Client: How does a small protein grip a surface where greasy side chains, which favor burial, sit among charged ones, which favor water? That is the problem on this NarL/FixJ family DNA-binding response regulator from Dokdonia, a protein with REC and HTH domains.

The target sequence is: MFTKIIIAEDHDTNHFGIEDALSTYNPIIEKVKYCDDALLKIRVSADNGHPYDLLITDLNFEEDHRQRTIVKGEGLILEARELLPNLKVIVYSVEKRIARIQKLYENYHIDAFVEKGRDASLHIRKAIETIIQGHSYCTPKTSQLLRSTDEINELEEKDILLLELLSRGVKQKYIAQQLNCSISSVEKQLNKLKVLFNASNPVHLISIAKDWGVI

My starting minibinder, 91 residues long, is: SERRLFQRQMVTFFRNAKDAVKRAARAFQEDFDRAARERARRELVAAIDRNRDEAARILRERVDPRRYENGLRQVRQILLNQADRWFEALE

Modelled complex:
Amino acid sequence: MFTKIIIAEDHDTNHFGIEDALSTYNPIIEKVKYCDDALLKIRVSADNGHPYDLLITDLNFEEDHRQRTIVKGEGLILEARELLPNLKVIVYSVEKRIARIQKLYENYHIDAFVEKGRDASLHIRKAIETIIQGHSYCTPKTSQLLRSTDEINELEEKDILLLELLSRGVKQKYIAQQLNCSISSVEKQLNKLKVLFNASNPVHLISIAKDWGVI
Amino acid sequence: SERRLFQRQMVTFFRNAKDAVKRAARAFQEDFDRAARERARRELVAAIDRNRDEAARILRERVDPRRYENGLRQVRQILLNQADRWFEALE
Repeated sequence: MFTKIIIAEDHDTNHFGIEDALSTYNPIIEKVKYCDDALLKIRVSADNGHPYDLLITDLNFEEDHRQRTIVKGEGLILEARELLPNLKVIVYSVEKRIARIQKLYENYHIDAFVEKGRDASLHIRKAIETIIQGHSYCTPKTSQLLRSTDEINELEEKDILLLELLSRGVKQKYIAQQLNCSISSVEKQLNKLKVLFNASNPVHLISIAKDWGVI
Repeated sequence: SERRLFQRQMVTFFRNAKDAVKRAARAFQEDFDRAARERARRELVAAIDRNRDEAARILRERVDPRRYENGLRQVRQILLNQADRWFEALE
């Protein structure tokens, strides 16, 4: 259960969802607008033996004329974790760039990414519950976006064999037998090919494949 | 046979171009803005075209260009459409 939380966010209006999610726990909450102020407070907390156990941070911060060393949440996370190796980290951001979010999990080992929005309080609460159980959290929307980078289809050698058999009039159950797979697998492979070739049905798919010269 | 060579080149073209799409996307997302997105798109088109040209070069030695040009053109268009959908998902 988190007891001492630091929130790094440069816009006051974005704190409501966080505070609403935390209202049932009554933790000590410290709010800062600048990454360098967050690090100062984290260092003090480590030195006095009452460390923060959760950091909730945005990714992009306005420059601080007094301090210009850190303006990105990634830098704050790195420095904070050097001071408090067991610190849990929730990123709370409008960020939509899939590669940046993926890098946060893979390289910066954040415990959750929560998108700013109307459902933020719910997702922050779920993130806290999941992190307390020892797991990282990702919202369903973010999980879906991370998976979408793997949706680029390609033509594979097994697809050529399927097209050849289909063009010779071999029925799907015998194609499945010849390929040593289920009829369901053949159907999935055909659907992939129909999407890839922009074909309406298997007859259309064969016609296109012949026009291309692949069969 | 000539058809088997063409089939292998089509598979190789798709695979290499897909790998180039993934690499280009990762390389440019960290500082992604409108100008960076346009540069990434141009570099991706160039990578797709380089792979198409490599396939054509190999095929030209053994296959009449008129037999494979349509297939290579259609594959290029499919890859461009997938790349466009991928870039749109990043907005």

Consultant: It has to cover nonpolar surface without stranding polar groups away from both water and a partner. Every structure and every change in binding I describe is computed by a model that rates predicted interfaces, and none is measured.

Client: What does p.Arg15Lys, in the binder's first helix, do?

Consultant: Predicted binding is essentially unchanged, so the start remains the working design. The swap keeps the positive charge, and neither version can be placed reliably on the target, which leaves no contacts to compare.

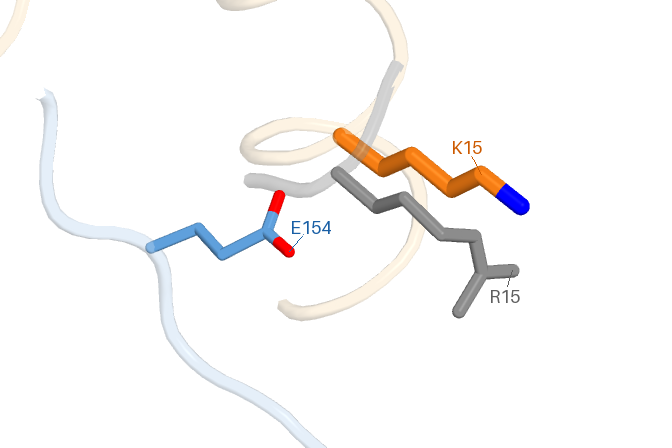
The p.Arg15Lys swap near target Glu154, with the old side chain gray, the new one orange and target residues blue. Here and below, any dashes link polar atoms that lie close in one sampled model; only those that persist from model to model count as bonds in the text.

Client: And p.Arg3Lys, near the start of that helix?

Consultant: This mutant is about level by the score and is set aside. Again an amine replaces a guanidinium of the same charge, and how the binder docks stays uncertain.

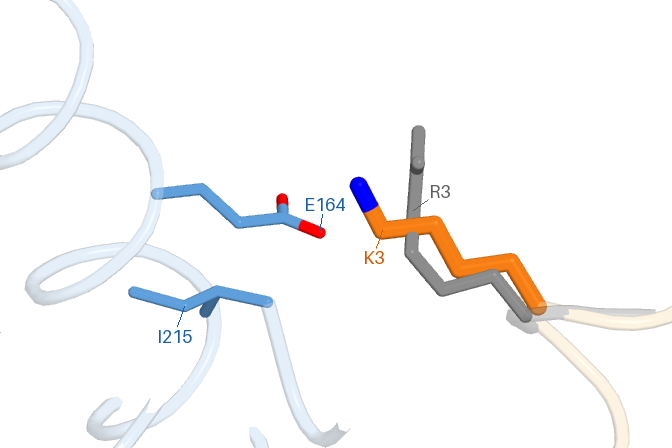
The p.Arg3Lys swap with target Glu164 and Ile215.

Client: What about p.Phe6Ile, a turn further along?

Consultant: Predicted binding is greatly improved, and Ile6 enters the working design. With phenylalanine the binder has no dependable placement; with isoleucine it settles, and Ile6 rests against target Gly213. Glycine has no side chain, so a partner can approach its backbone closely. My inference is that isoleucine fits this close approach better than a bulky ring.

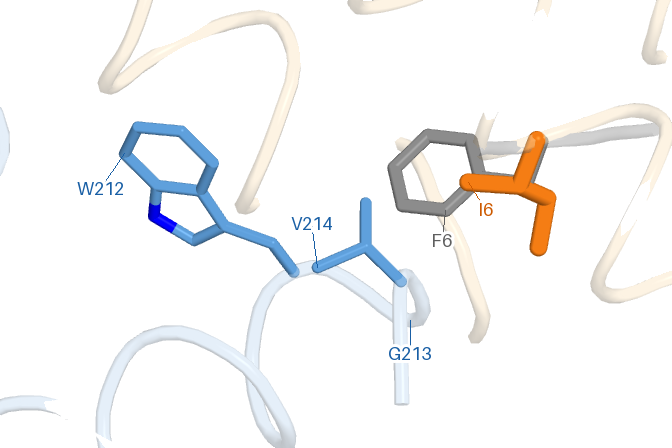
The p.Phe6Ile swap with target Trp212, Gly213 and Val214.

Client: How does p.Tyr68Arg fare, in the third helix?

Consultant: It is far inferior by the score, so Tyr68 stays. The tyrosine only grazes target Trp212, and arginine finds no lasting partner. Binder Asn70 loses its hydrogen bond to target Asp211, although binder Ile6 and Ile78 gain contacts with target Val214 and Phe197, respectively. Perhaps the ring helps position this helix, since its own contact seems too slight to explain the loss.

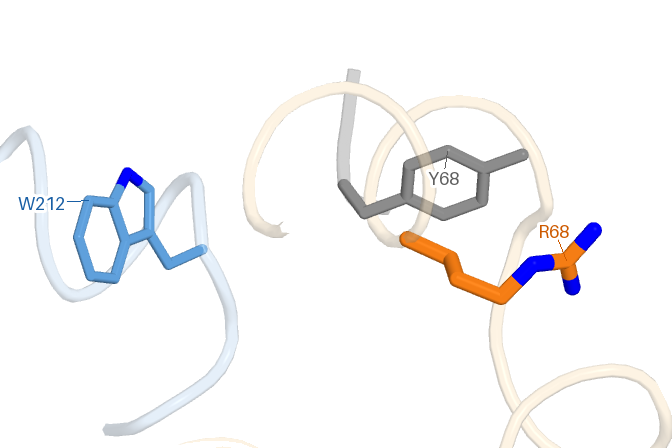
The p.Tyr68Arg swap beside target Trp212.

Client: What happens with p.Ile78Trp, in the same helix?

Consultant: The swap is predicted to weaken binding and is dropped. Ile78 lies against target Leu196 and Trp212; tryptophan keeps Leu196 but trades Trp212 for Asn153. Binder Gln74 loses its hydrogen bond to target Trp212, while binder Gln82 loses both its contact with target Ile152 and its bond to the target's Asn153 backbone. The large indole probably pushes its neighbors out of position.

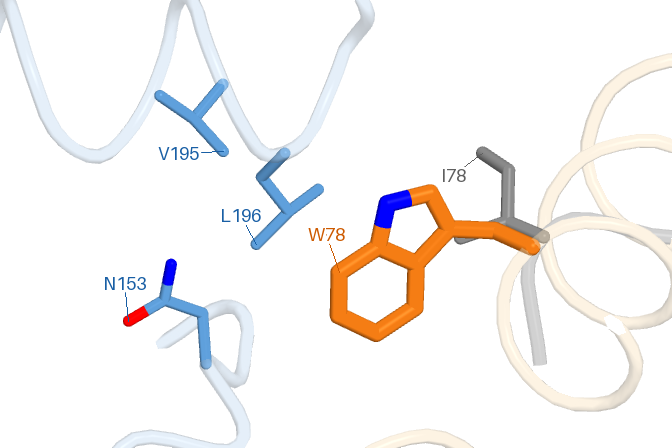
The p.Ile78Trp swap with target Asn153, Val195 and Leu196.

Client: Back in the first helix, what about p.Ile6Val?

Consultant: Predicted binding is reduced, so Ile6 remains. Valine still meets target Gly213, but the hydrogen bonds from binder Asn70 to target Asp211 and binder Gln74 to target Trp212 disappear. A new contact between binder Gln29 and target Arg97 does not compensate. The position seems sensitive to size, with valine too short and phenylalanine too bulky.

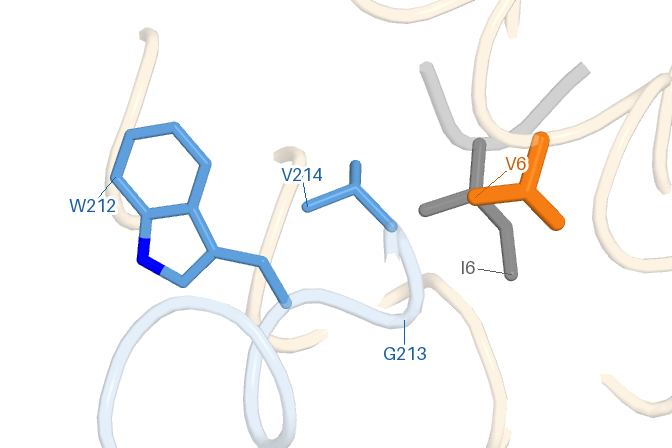
The p.Ile6Val swap with target Trp212, Gly213 and Val214.

Client: And p.Gln74Ile, in the third helix?

Consultant: This mutant is far inferior by the score and is not kept. Gln74 both lies against target Trp212 and hydrogen-bonds to it, whereas with isoleucine the binder has no reliable docking arrangement. A branched hydrocarbon has neither the amide's reach nor its bonding ability, which suggests that glutamine helps fix the binder's orientation.

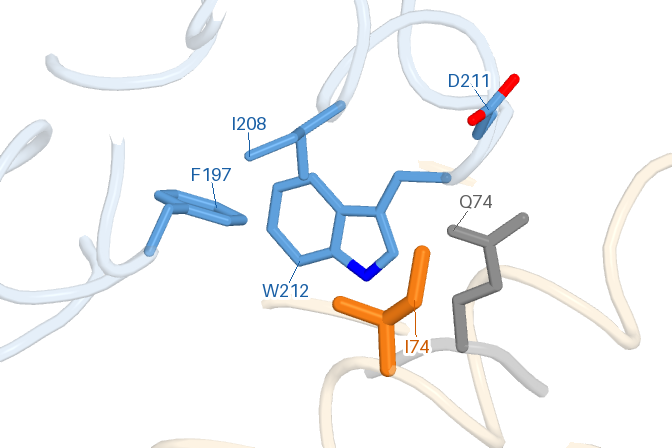
The p.Gln74Ile swap with target Phe197, Ile208, Asp211 and Trp212.

Client: What does p.Val21Phe do, in the first helix?

Consultant: It is predicted to strengthen binding, and Phe21 joins Ile6 in the working design. Both side chains contact target Ile152, but the ring plausibly covers more of that nonpolar residue. Binder Lys18 gives up its own contact with Ile152, a loss the mutant apparently can afford.

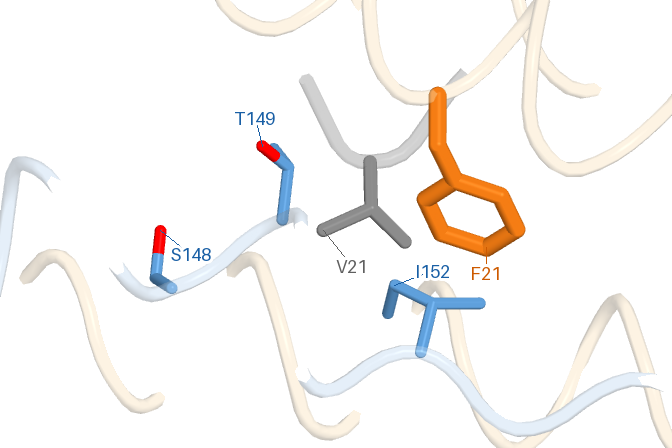
The p.Val21Phe swap with target Ser148, Thr149 and Ile152.

Client: How about p.Phe32Glu, in the loop after that helix?

Consultant: Predicted binding hardly moves, and the working design keeps Phe32. The ring leans on target Lys96, while glutamate just brushes target Lys141. Tolerance of such different chemistry suggests that this position contributes little.

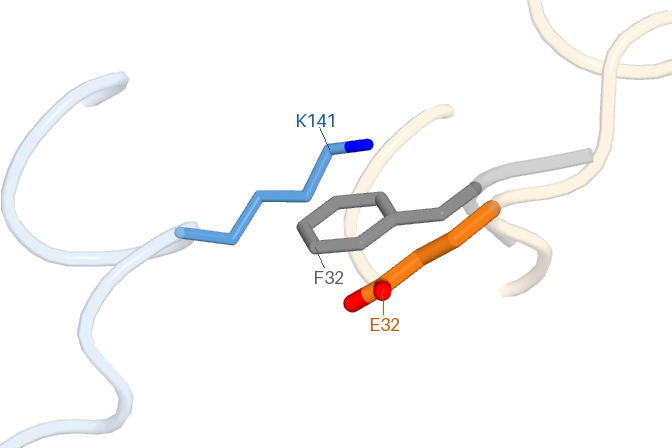
The p.Phe32Glu swap near target Lys141.

Client: And p.Gln29Leu, late in the first helix?

Consultant: Predicted binding is sharply reduced, so Gln29 stays. Glutamine touches target Ile98 and Ala99; leucine touches Ile98, Lys141 and Leu145. Binder Lys18 also gains a hydrogen bond to the target's Ile152 backbone, and binder Arg26 and Glu30 reach target Arg97 and Lys96, respectively. These contacts do not explain the loss, and they show that touching more residues need not mean fitting better.

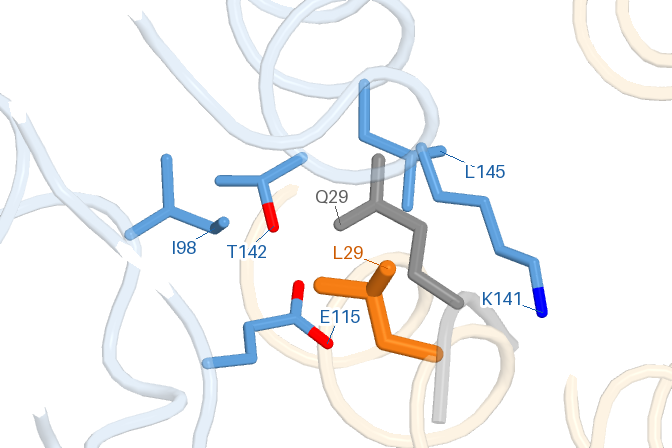
The p.Gln29Leu swap with target Ile98, Glu115, Lys141, Thr142 and Leu145.

Client: What about p.Gln7Glu, early in that helix?

Consultant: The mutant is inferior by the score and is dropped. Gln7 sits against target Ile160 and Val214, hydrogen-bonding to Glu164 and the Val214 backbone. Glutamate keeps the packing but loses those bonds and brings a negative charge close to Glu164. Repulsion and the missing amide donor probably outweigh new contacts from binder Lys18, Phe21 and Ala25 to target Ile152, Thr149 and Leu145, respectively.

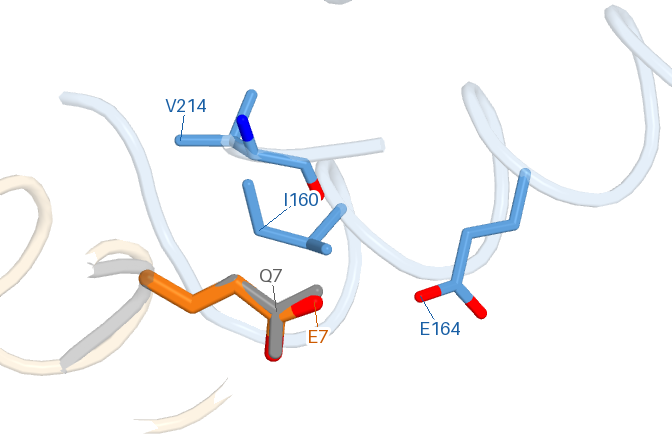
The p.Gln7Glu swap with target Ile160, Glu164 and Val214.

Client: How does p.Glu30Asp fare, at the helix's far end?

Consultant: It is roughly tied by the score, so Glu30 remains. Glutamate scarcely reaches target Ala99, whereas aspartate lies against target Lys96 and forms salt bridges with it and Lys141. It also approaches the negative target Glu115. That repulsion, along with the cost of shedding water, may cancel the attraction.

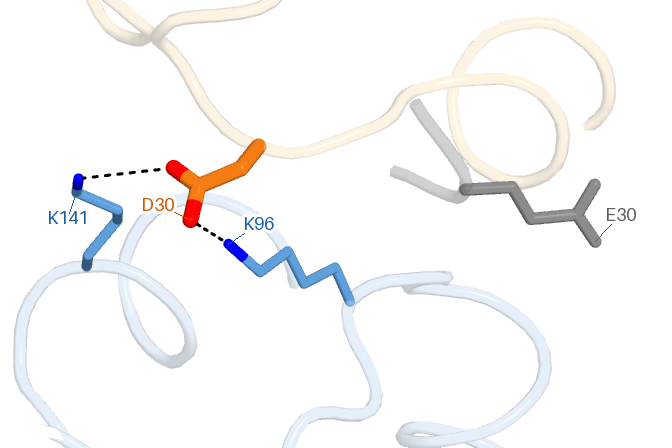
The p.Glu30Asp swap with target Lys96 and Lys141.

Client: And p.Lys18Trp, midway along the first helix?

Consultant: It is predicted to weaken binding greatly, and Lys18 is retained. Lysine forms a salt bridge with target Glu154. Tryptophan lies against target Ile152 and Glu154 but offers no countercharge. Covering an acid while removing its partner is a likely source of the penalty.

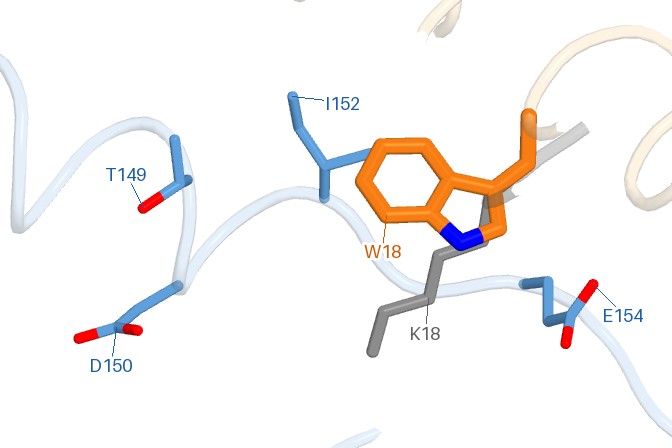
The p.Lys18Trp swap with target Thr149, Asp150, Ile152 and Glu154.

Client: What happens with p.Arg15Phe, one turn earlier?

Consultant: Predicted binding is much reduced, so Arg15 stays. Arginine only skims target Glu154; phenylalanine settles against target Leu155, and the binder shifts on the target. The ring may draw it into a poorer arrangement. Lysine's neutral result fits a preference for positive or polar groups here, though that comparison involves no reliable docking.

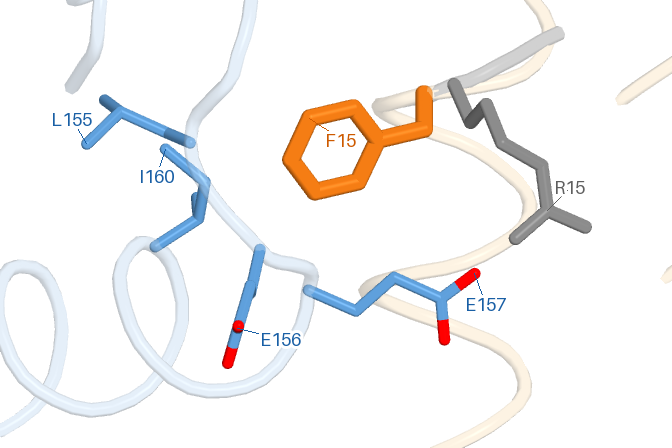
The p.Arg15Phe swap with target Leu155, Glu156, Glu157 and Ile160.

Client: How about p.Phe21Trp, in the same helix?

Consultant: Predicted binding is effectively unchanged, and Phe21 stays in the working design. Either ring rests on target Ile152, and the mutant adds packing between binder Lys18 and target Glu154. Phenylalanine seems to cover the useful surface already.

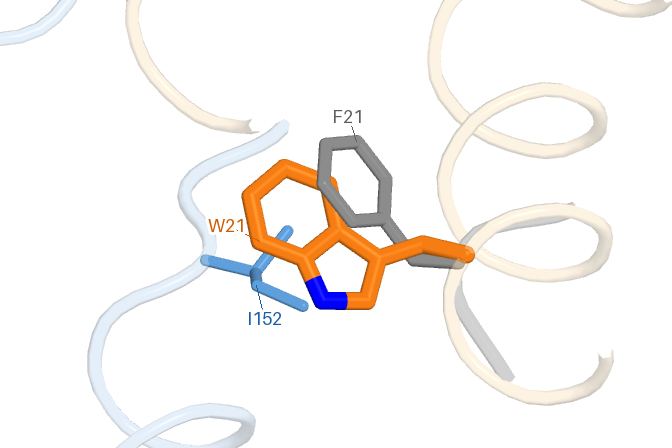
The p.Phe21Trp swap beside target Ile152.

Client: And p.Phe28Leu, two turns further along?

Consultant: This mutant is superior by the score, so Leu28 is carried forward. Phenylalanine has no consistent target contact, and leucine makes only a glancing one with target Leu145. That hardly explains the gain, though a smaller side chain might let the nearby helices settle better.

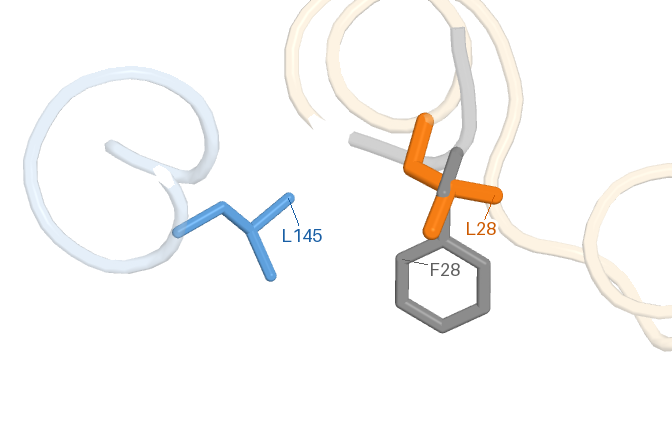
The p.Phe28Leu swap near target Leu145.

Client: Which design comes out best overall?

Consultant: The one carrying p.Phe6Ile, p.Val21Phe and p.Phe28Leu. It is far superior to the start by the score, and its interface is predicted with confidence.

Its sequence is: SERRLIQRQMVTFFRNAKDAFKRAARALQEDFDRAARERARRELVAAIDRNRDEAARILRERVDPRRYENGLRQVRQILLNQADRWFEALE

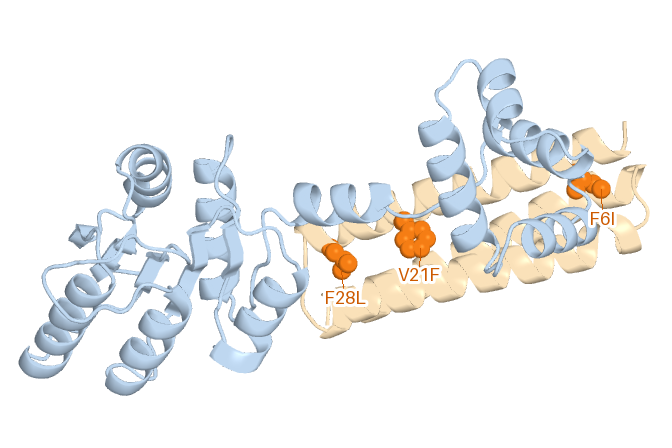
The whole final complex, with the target pale blue, the binder pale orange and side chains that differ from the start as orange spheres.

Client: So what does this target want from a binder?

Consultant: The predictions favor two helices presenting well-sized nonpolar side chains. On the binder's first helix, Ile6 fits against target Gly213, and an aromatic ring at position 21 covers target Ile152. Between them, binder Met10 meets target Val214, binder Val11 meets target Leu155, and binder Phe14 spans target Leu155, Leu196 and Trp212. On the third helix, Val75 and Ile78 lie against target Trp212, while Trp86 and Leu90 cover target Leu145. Of these binder positions, only 6, 21 and 78 are probed by swaps; the others rest on the modelled structure alone.

They also favor specific polar partners: an amide at binder position 7 for target Glu164 and the Val214 backbone, a positive charge at 18 for target Glu154, and an amide at 74 for target Asp211 and Trp212. Binder Asn70 and Gln82 add hydrogen bonds to target Asp211 and the Asn153 backbone, respectively. Away from the main contacts, they prefer binder Leu28 to phenylalanine and Tyr68 to arginine.

They disfavor an acid at binder position 7, phenylalanine or valine at 6, tryptophan at 78, and the hydrophobic replacements at 15, 18, 29 and 74. Added nonpolar bulk is predicted to help where it fits over nonpolar target surface and leaves the hydrogen bonds and the salt bridge intact.